# A nanobody against the ribosomal subunit interface protein

Target, the ribosomal subunit interface protein from Pseudomonadota: MQIQLNTDRNIHGDDRMAEIARGIVTAGLGSLAGRLTRVEVHLQDVNGHKGGPDDIRCAMEARPEGLQPLSVTETAASVEAALKGATAKLRRVLESTFGKHDTRHPH

Starting nanobody, numbered sequentially along the chain: QVQLQESGGGLVQPGGSLTLSCAASGYTKRIFVYGWFRQAPGKENEGVAAIYVDFNATTYADSVKGRFTISRDNAKDTVYLRMNSLKPEDTAIYYCASTRRLSSKRSDMDYWGQGTQVTVSS

Folding the sequences together gives this model.
């Protein structure tokens, strides 16, 4: 699974930030990560002002092997909460998607 | 106006300890990273430690790892550098810096303090 971090100009990240994001996504997806080729992570500081609630947006697009891409979005008060929340949403969508496909195409 | 004010520098013997403080004020935009940098006479400014605010995640220069600890009081907008086992090589002006970017690189810092002198000598 390849993880790509994209940020807007105002919150541009470094290699350390990419490492942090990768750790959060990998931990939150667990074994489901092995069924993905790529996850794109997009971070945006929506307001930029100090103290605003729910002003970090995280969008994730996952690319499962042999399936259409899946996308989720989470908005939160911090970068960490946005990353963790988006990962949790992605996990739920993947569990549902793989459950339906595994059931429809049993080995 | 954005202000970063360092304090806690001084003269200390080798093996001694100091804690530097950085009081931050005047921000109208969110700060994601605080860092400590130092410049010794005749040397380039170097990164010492940084803290990524949202994650409470830290990074350190190899030369200070295990001896220095960066921390932050979230409620007070104050960043600390606890320096233990100080060596003559640690003698420098120490600067607090902060940025609106998710980066600890010196070139990505938006705001700088005036610096505080740390001298490690017998």
């Amino acid at each position: 699974m390849q993880i790509q971090l994209n940020t807007d100009r105002n919150i541009h990240g470094d290699d350390r930030m990419a490492e942090i994001a990768r750790g959060i996504v990998t931990a939150g997806l667990g074994s489901l990560a092995g069924r993905l080729t790529r996850v794109e992570v997009h971070l945006q500081d929506v307001n930029g002002h100090k103290g605003g609630p729910d002003d970090i947006r995280c969008a994730m697009e996952a690319r499962p092997e042999g399936l259409q891409p899946l996308s989720v979005t989470e908005t939160a008060a911090s970068v960490e909460a946005a990353l963790k929340g988006a990962t949790a949403k992605l996990r739920r969508v993947l569990e549902s998607t793989f459950g339906k496909h595994d059931t429809r195409h049993p080995h | 106006q954005v202000q970063l004010q360092e304090s806690g520098g001084g003269l200390v013997q080798p093996g001694g300890s100091l804690t530097l403080s950085c009081a931050a004020s005047g921000y109208t935009k969110r700060i994601f990273v605080y860092g400590w940098f130092r410049q010794a006479p005749g040397k380039e400014n170097e990164g010492v430690a940084a803290i990524y605010v949202d994650f409470n995640a830290t990074t350190y220069a190899d030369s200070v790892k295990g001896r220095f600890t960066i921390s932050r009081d979230n409620a007070k907008d104050t960043v600390y550098l606890r320096m233990n086992s100080l060596k003559p090589e640690d003698t420098a002006i120490y600067y607090c810096a902060s940025t609106r970017r998710l980066s600890s690189k010196r070139s990505d810092m938006d705001y700088w303090g005036q610096g505080t002198q740390v001298t490690v000598s017998s």

All structures and effects on binding described here are computed predictions, not measurements.

## Around target D14

Step 1, T28L + Y52H, sharply reduced predicted binding. In CDR1, T28 had made a backbone hydrogen bond with target K50, while Y52 in CDR2 had hydrogen-bonded to target D14 and rested against R16. Histidine may be too short to do the same, but the variant had no reliable pose and neither edit could be singled out. The starting design remained the incumbent.

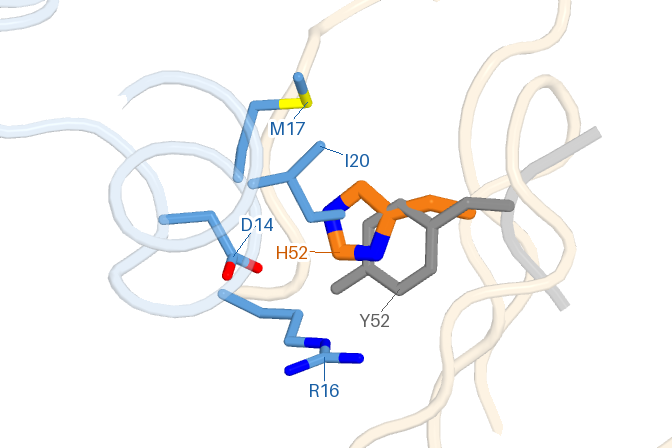
Y52H near target D14, R16, M17 and I20, with the old side chain gray, the new one orange and target residues blue. These views use one predicted model apiece and draw its polar contacts as dashes; a bond that most other predictions lack is treated as absent in the text.

Step 2 tried Y52D + R101W + S104Y, and predicted binding fell steeply. In CDR3, R101 had lain against target H12, and the backbone of S104 had bonded to target D14. No convincing complex emerged. Placing an aspartate at 52, near the acidic D14, was one plausible cause, and the two bulky rings were another.

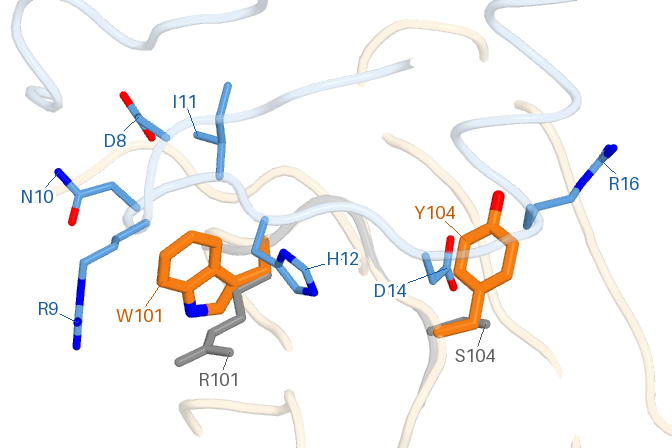
R101W + S104Y laid onto the earlier pose, near target I11, H12, D14 and R16.

With S104R in step 3, predicted binding improved. The backbone hydrogen bond to target D14 survived, and the arginine added salt bridges to both D14 and D15. A long, positive side chain seems well suited to these adjacent acids where the target's loop meets a helix. This became the incumbent.

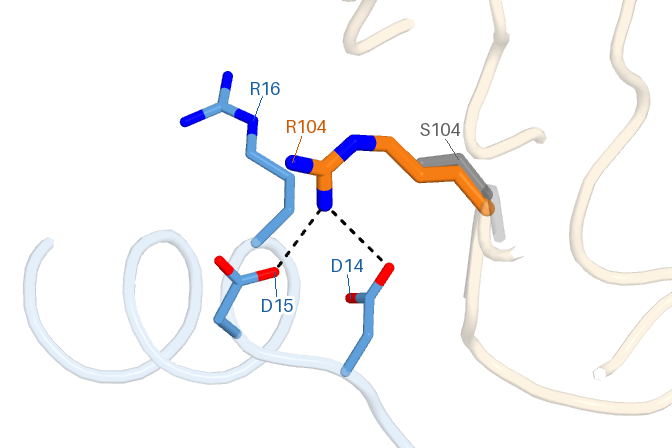
S104R beside target D14, D15 and R16.

Step 4 combined D54T + S103R and greatly reduced predicted binding. D54 in CDR2 had touched target S78 and V79 and hydrogen-bonded to the V79 backbone, while S103 had sat against target D14. Threonine may have lost that bond, or arginine may have crowded the loop. Without a dependable pose, the cause stayed open.

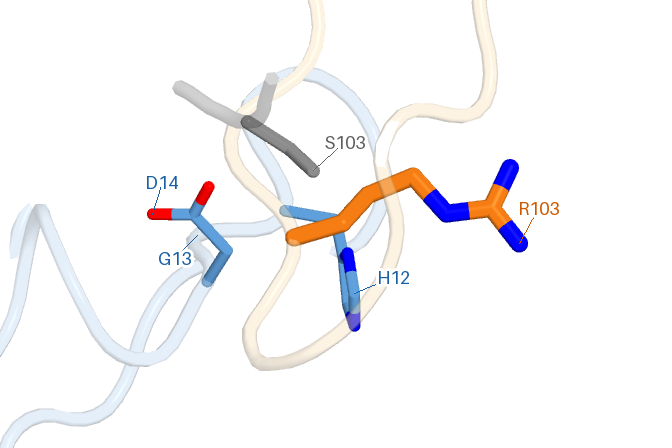
S103R laid onto the earlier pose, near target H12, G13 and D14.

R104Y, in step 5, also left predicted binding much reduced. Tyrosine kept the backbone bond to target D14 but gave up the salt bridges to D14 and D15. Since that bond was common to serine, arginine and tyrosine, the side chain probably made the difference. R104 stayed.

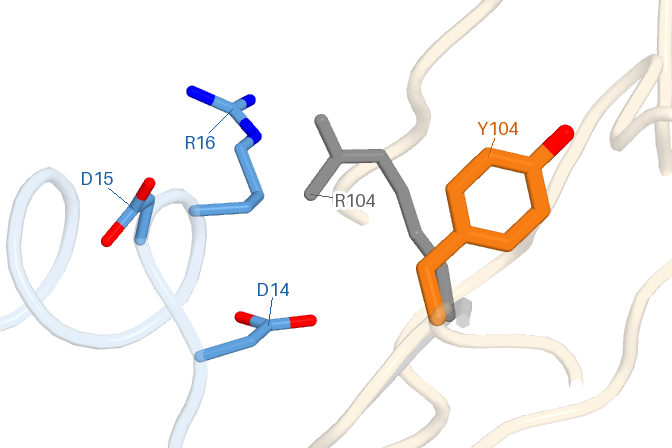
R104Y beside target D14, D15 and R16.

## The target's loops and V79

Step 6 brought K29R + R101H and improved predicted binding. Position 29 in CDR1 only grazed target G48 and K50 with either residue. R101 had simply leaned on target H12, whereas H101 packed against both I11 and H12 and hydrogen-bonded to the H12 backbone. Binder D108 also gained packing and a hydrogen bond with H12. The contacts pointed to the compact histidine, though it was never tested alone. Both edits entered the incumbent.

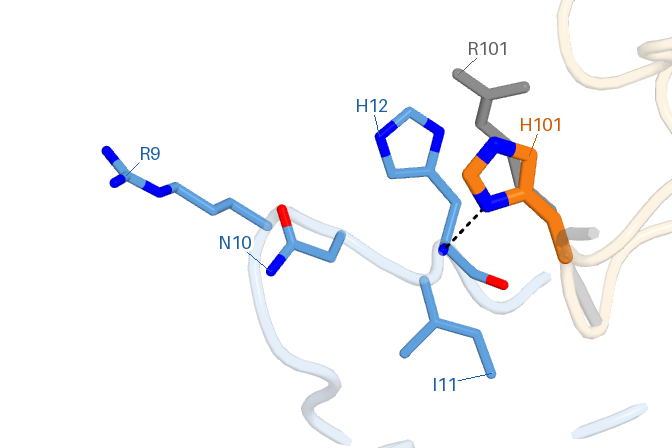
R101H next to target R9, N10, I11 and H12.

In step 7, D54V reduced predicted binding by a wide margin. Aspartate had packed against target V79 and bonded to its backbone. Valine, whose side chain cannot hydrogen-bond, touched target E80 instead. Binder R30 left target I56 and paired with D45, while binder A57 and S103 picked up target I20 and G13. In this setting, those gains apparently could not replace the hold on V79.

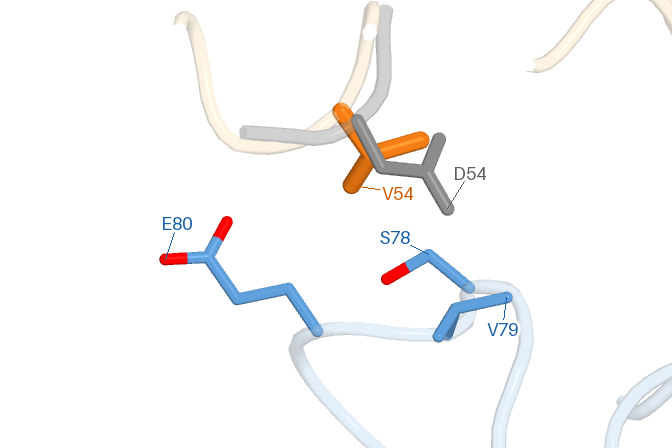
D54V near target S78, V79 and E80.

Predicted binding was reduced by R29N + R104T in step 8. Asparagine at 29 stayed as marginal as arginine had been. Threonine at 104 hydrogen-bonded to target D14 through both backbone and side chain, but the salt bridges disappeared, and binder L102 lost touch with target I11. Losing the charge at 104 was the likelier cause, and the incumbent stood.

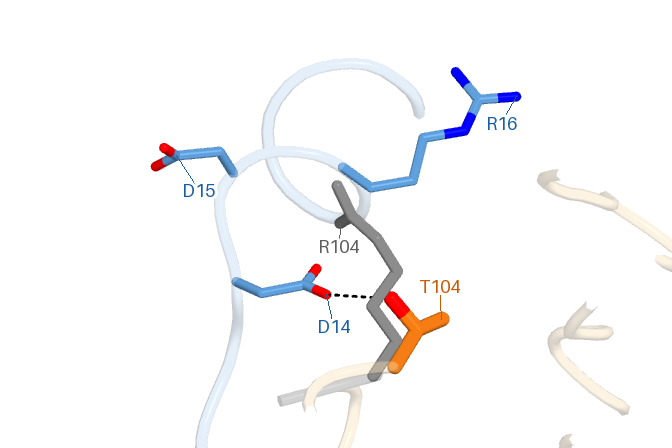
R104T beside target D14, D15 and R16.

## The hydrophobic patch between the target's helices

Step 9, F55M, left predicted binding essentially unchanged. F55 in CDR2 had covered target M17, I20, I24, V79, E80 and L83. Methionine let go of I24 and L83, while binder L102 reached target L43 and binder R104 reached target R16. A flexible, greasy chain seemed an adequate substitute for the ring, but the incumbent kept F55.

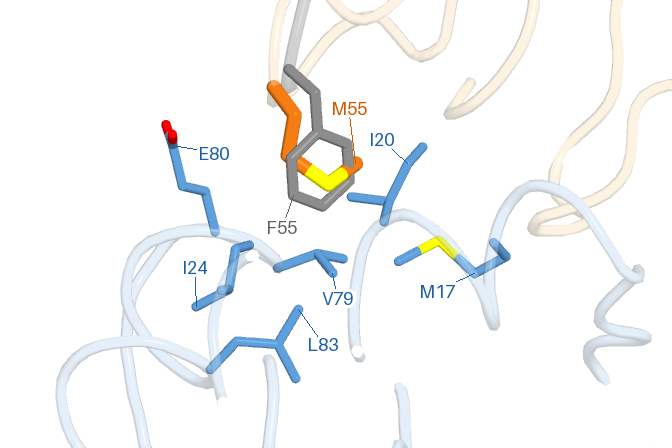
F55M among target M17, I20, I24, V79, E80 and L83.

F55Y followed in step 10, with a large drop in predicted binding. Tyrosine held on to target I20, I24, V79 and E80 but lost M17 and L83, and binder A57 gained I20. Because nonpolar methionine had been tolerated, the likely trouble was fitting a hydroxyl into a largely hydrophobic site.

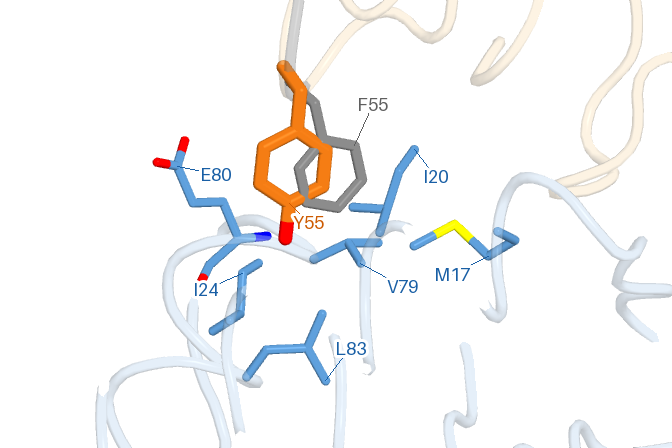
F55Y among target M17, I20, I24, V79, E80 and L83.

## Target H12 and the tip of CDR2

D108Y in step 11 made no real difference to predicted binding. This CDR3 position still packed against target H12 but no longer hydrogen-bonded to it. Either the bond mattered little or the ring made up for it. The incumbent kept D108.

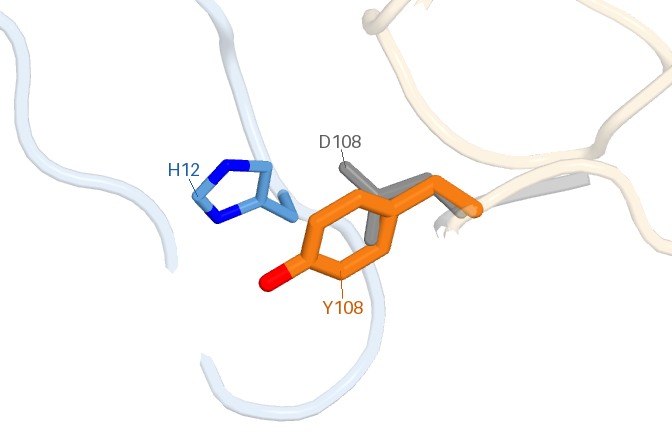
D108Y beside target H12.

After V53D in step 12, predicted binding was again about unchanged. Neither residue at this CDR2 position touched the target consistently, yet other contacts shifted. Binder R29 paired with target D45, Y52 packed against target D14, and D54 bonded to the target's E80 backbone. Packing of binder R30 on target I56 and binder D54 on target V79 was lost, as was a backbone bond from binder T58 to target R16. The exchange seemed to balance out, and the edit was not kept.

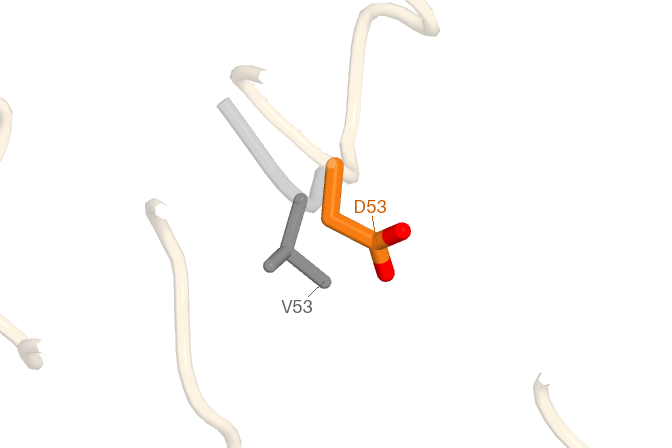
V53D, with no target residue close enough to be drawn.

Step 13 joined V53D + D54V + D108Y, and predicted binding improved. D53 only brushed target E80, and Y108 lay against target H12. V54 gave up the aspartate's backbone bond but now packed against target M17, I20, V79 and E80, taking over M17 and I20 from binder F55. Binder R29 formed a salt bridge with target D45, R30 moved from target I56 to S78, and Y52 settled against target D14.

Individually, these edits had been neutral or very damaging. Perhaps D53 reshaped CDR2 so that valine could enter the hydrophobic patch, although no pair was tested to confirm it. All three were carried forward.

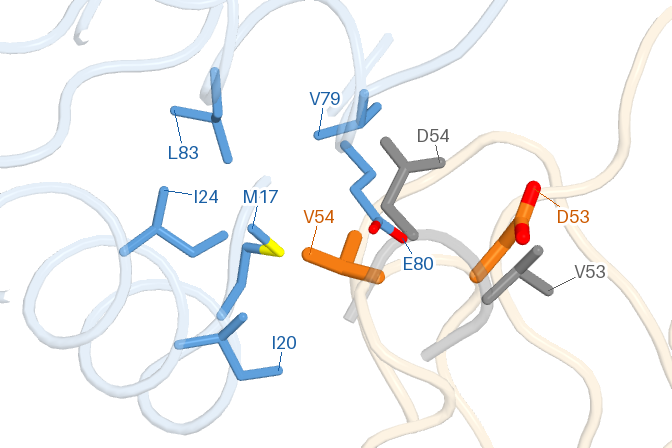
V53D + D54V near target M17, I20, V79 and E80, with the old binder laid onto the new pose.

## Binder Y52 and its neighbors

Step 14, R30K + Y52D + R104Y, reduced predicted binding severely. In the incumbent, R30 touched target S78, Y52 hydrogen-bonded to target D14 and packed against D14, R16, M17 and I20, and R104 paired with target D14 and D15. The variant could not be placed with confidence. R104Y had already been costly alone, so little could be concluded about the other two.

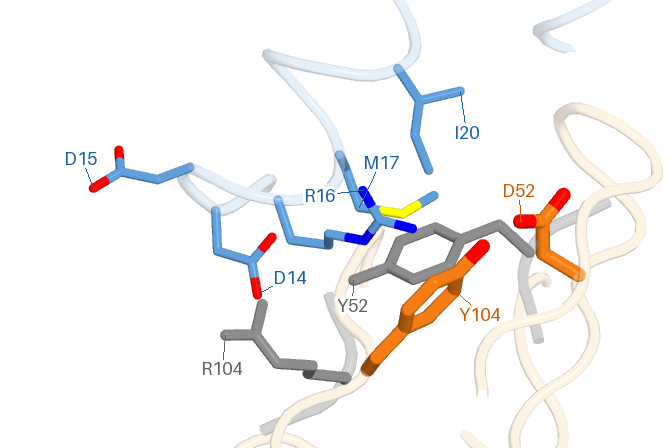
Y52D + R104Y near target D14, D15, R16, M17 and I20.

F55M returned in step 15 and improved predicted binding. By then F55 lay against target I24, E80 and K84, with a backbone bond to E80. Methionine kept all of this except K84, so the contacts did not explain the gain. With V54 occupying the patch, a flexible neighbor may have fitted more easily than a ring. M55 joined the incumbent.

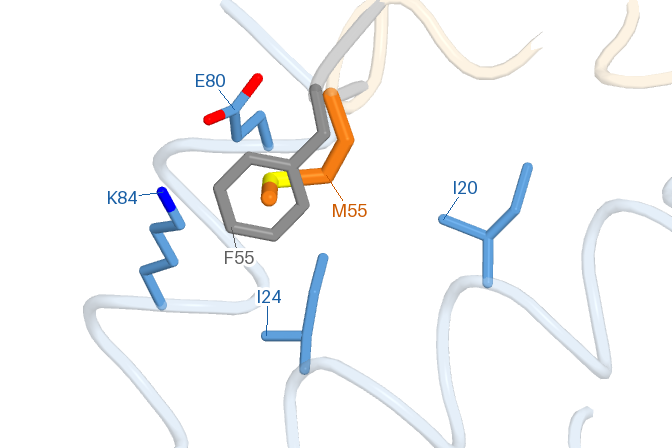
F55M near target I20, I24, E80 and K84.

Y52F + A57L, in step 16, cut predicted binding drastically and gave no trustworthy pose. Phenylalanine lacks the hydroxyl with which Y52 could bond to target D14, and leucine added bulk where the small A57 had sat against target I20. Either might have been responsible.

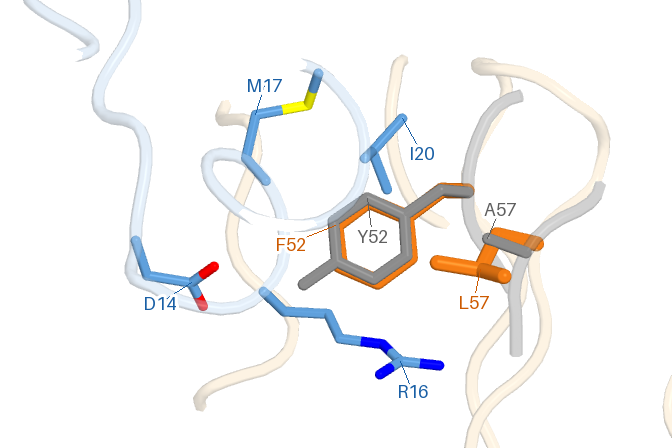
Y52F + A57L near target D14, R16, M17 and I20.

Step 17 tested Y52I, and predicted binding was strongly reduced, again with no reliable complex. Isoleucine offers neither a hydrogen bond to target D14 nor a broad ring to lay across R16, M17 and I20. This single edit showed that the tyrosine mattered, without separating its hydroxyl from its shape.

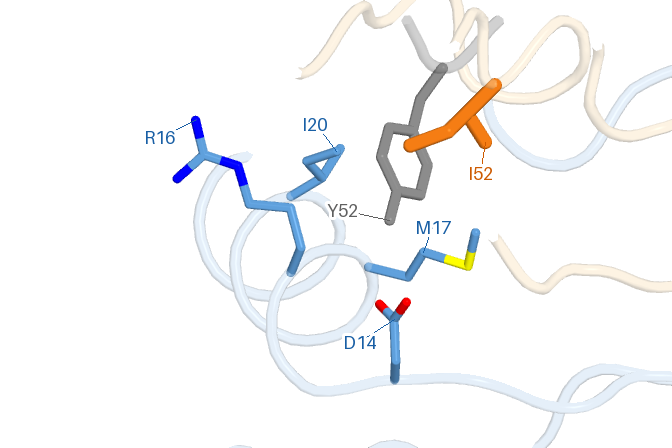
Y52I near target D14, R16, M17 and I20.

## The whole interface

The best design was the incumbent from step 15, carrying K29R + V53D + D54V + F55M + R101H + S104R + D108Y. Its predicted binding was greatly improved over the start, and its interface was modelled with confidence.

Final nanobody: QVQLQESGGGLVQPGGSLTLSCAASGYTRRIFVYGWFRQAPGKENEGVAAIYDVMNATTYADSVKGRFTISRDNAKDTVYLRMNSLKPEDTAIYYCASTRHLSRKRSYMDYWGQGTQVTVSS

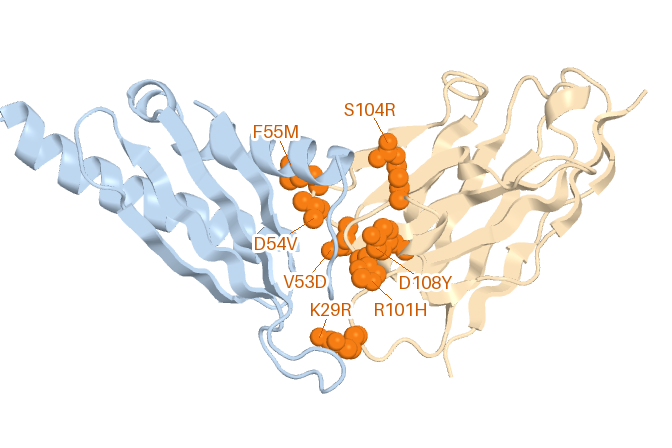
The final complex, with the target pale blue, the binder pale orange and the side chains that differ from the start as orange spheres.

Around target D14 and D15, the predictions favor arginine at binder position 104 and tyrosine at 52. Along the preceding target loop, they favor histidine at 101 against H12, though that evidence came from a paired edit. The unedited binder L102 bonded to this loop's backbone and packed against target I11, M17 and V79, while position 108 accepted either aspartate or tyrosine.

On the patch formed by target M17, I20, I24 and V79, the predictions favor nonpolar side chains: valine at 54 when accompanied by D53 and Y108, and methionine at 55 beside it. In the final model, binder F32 also covered target I56 and V79, and binder R29 and R100 paired with target D45 and D55, although none of these was tested alone.

The predictions argue against replacing Y52, removing the positive charge at 104, putting tyrosine at 55, or introducing V54 by itself. Binder positions 53 to 55 are best judged together, since the same edit there fared differently as the rest of the design changed.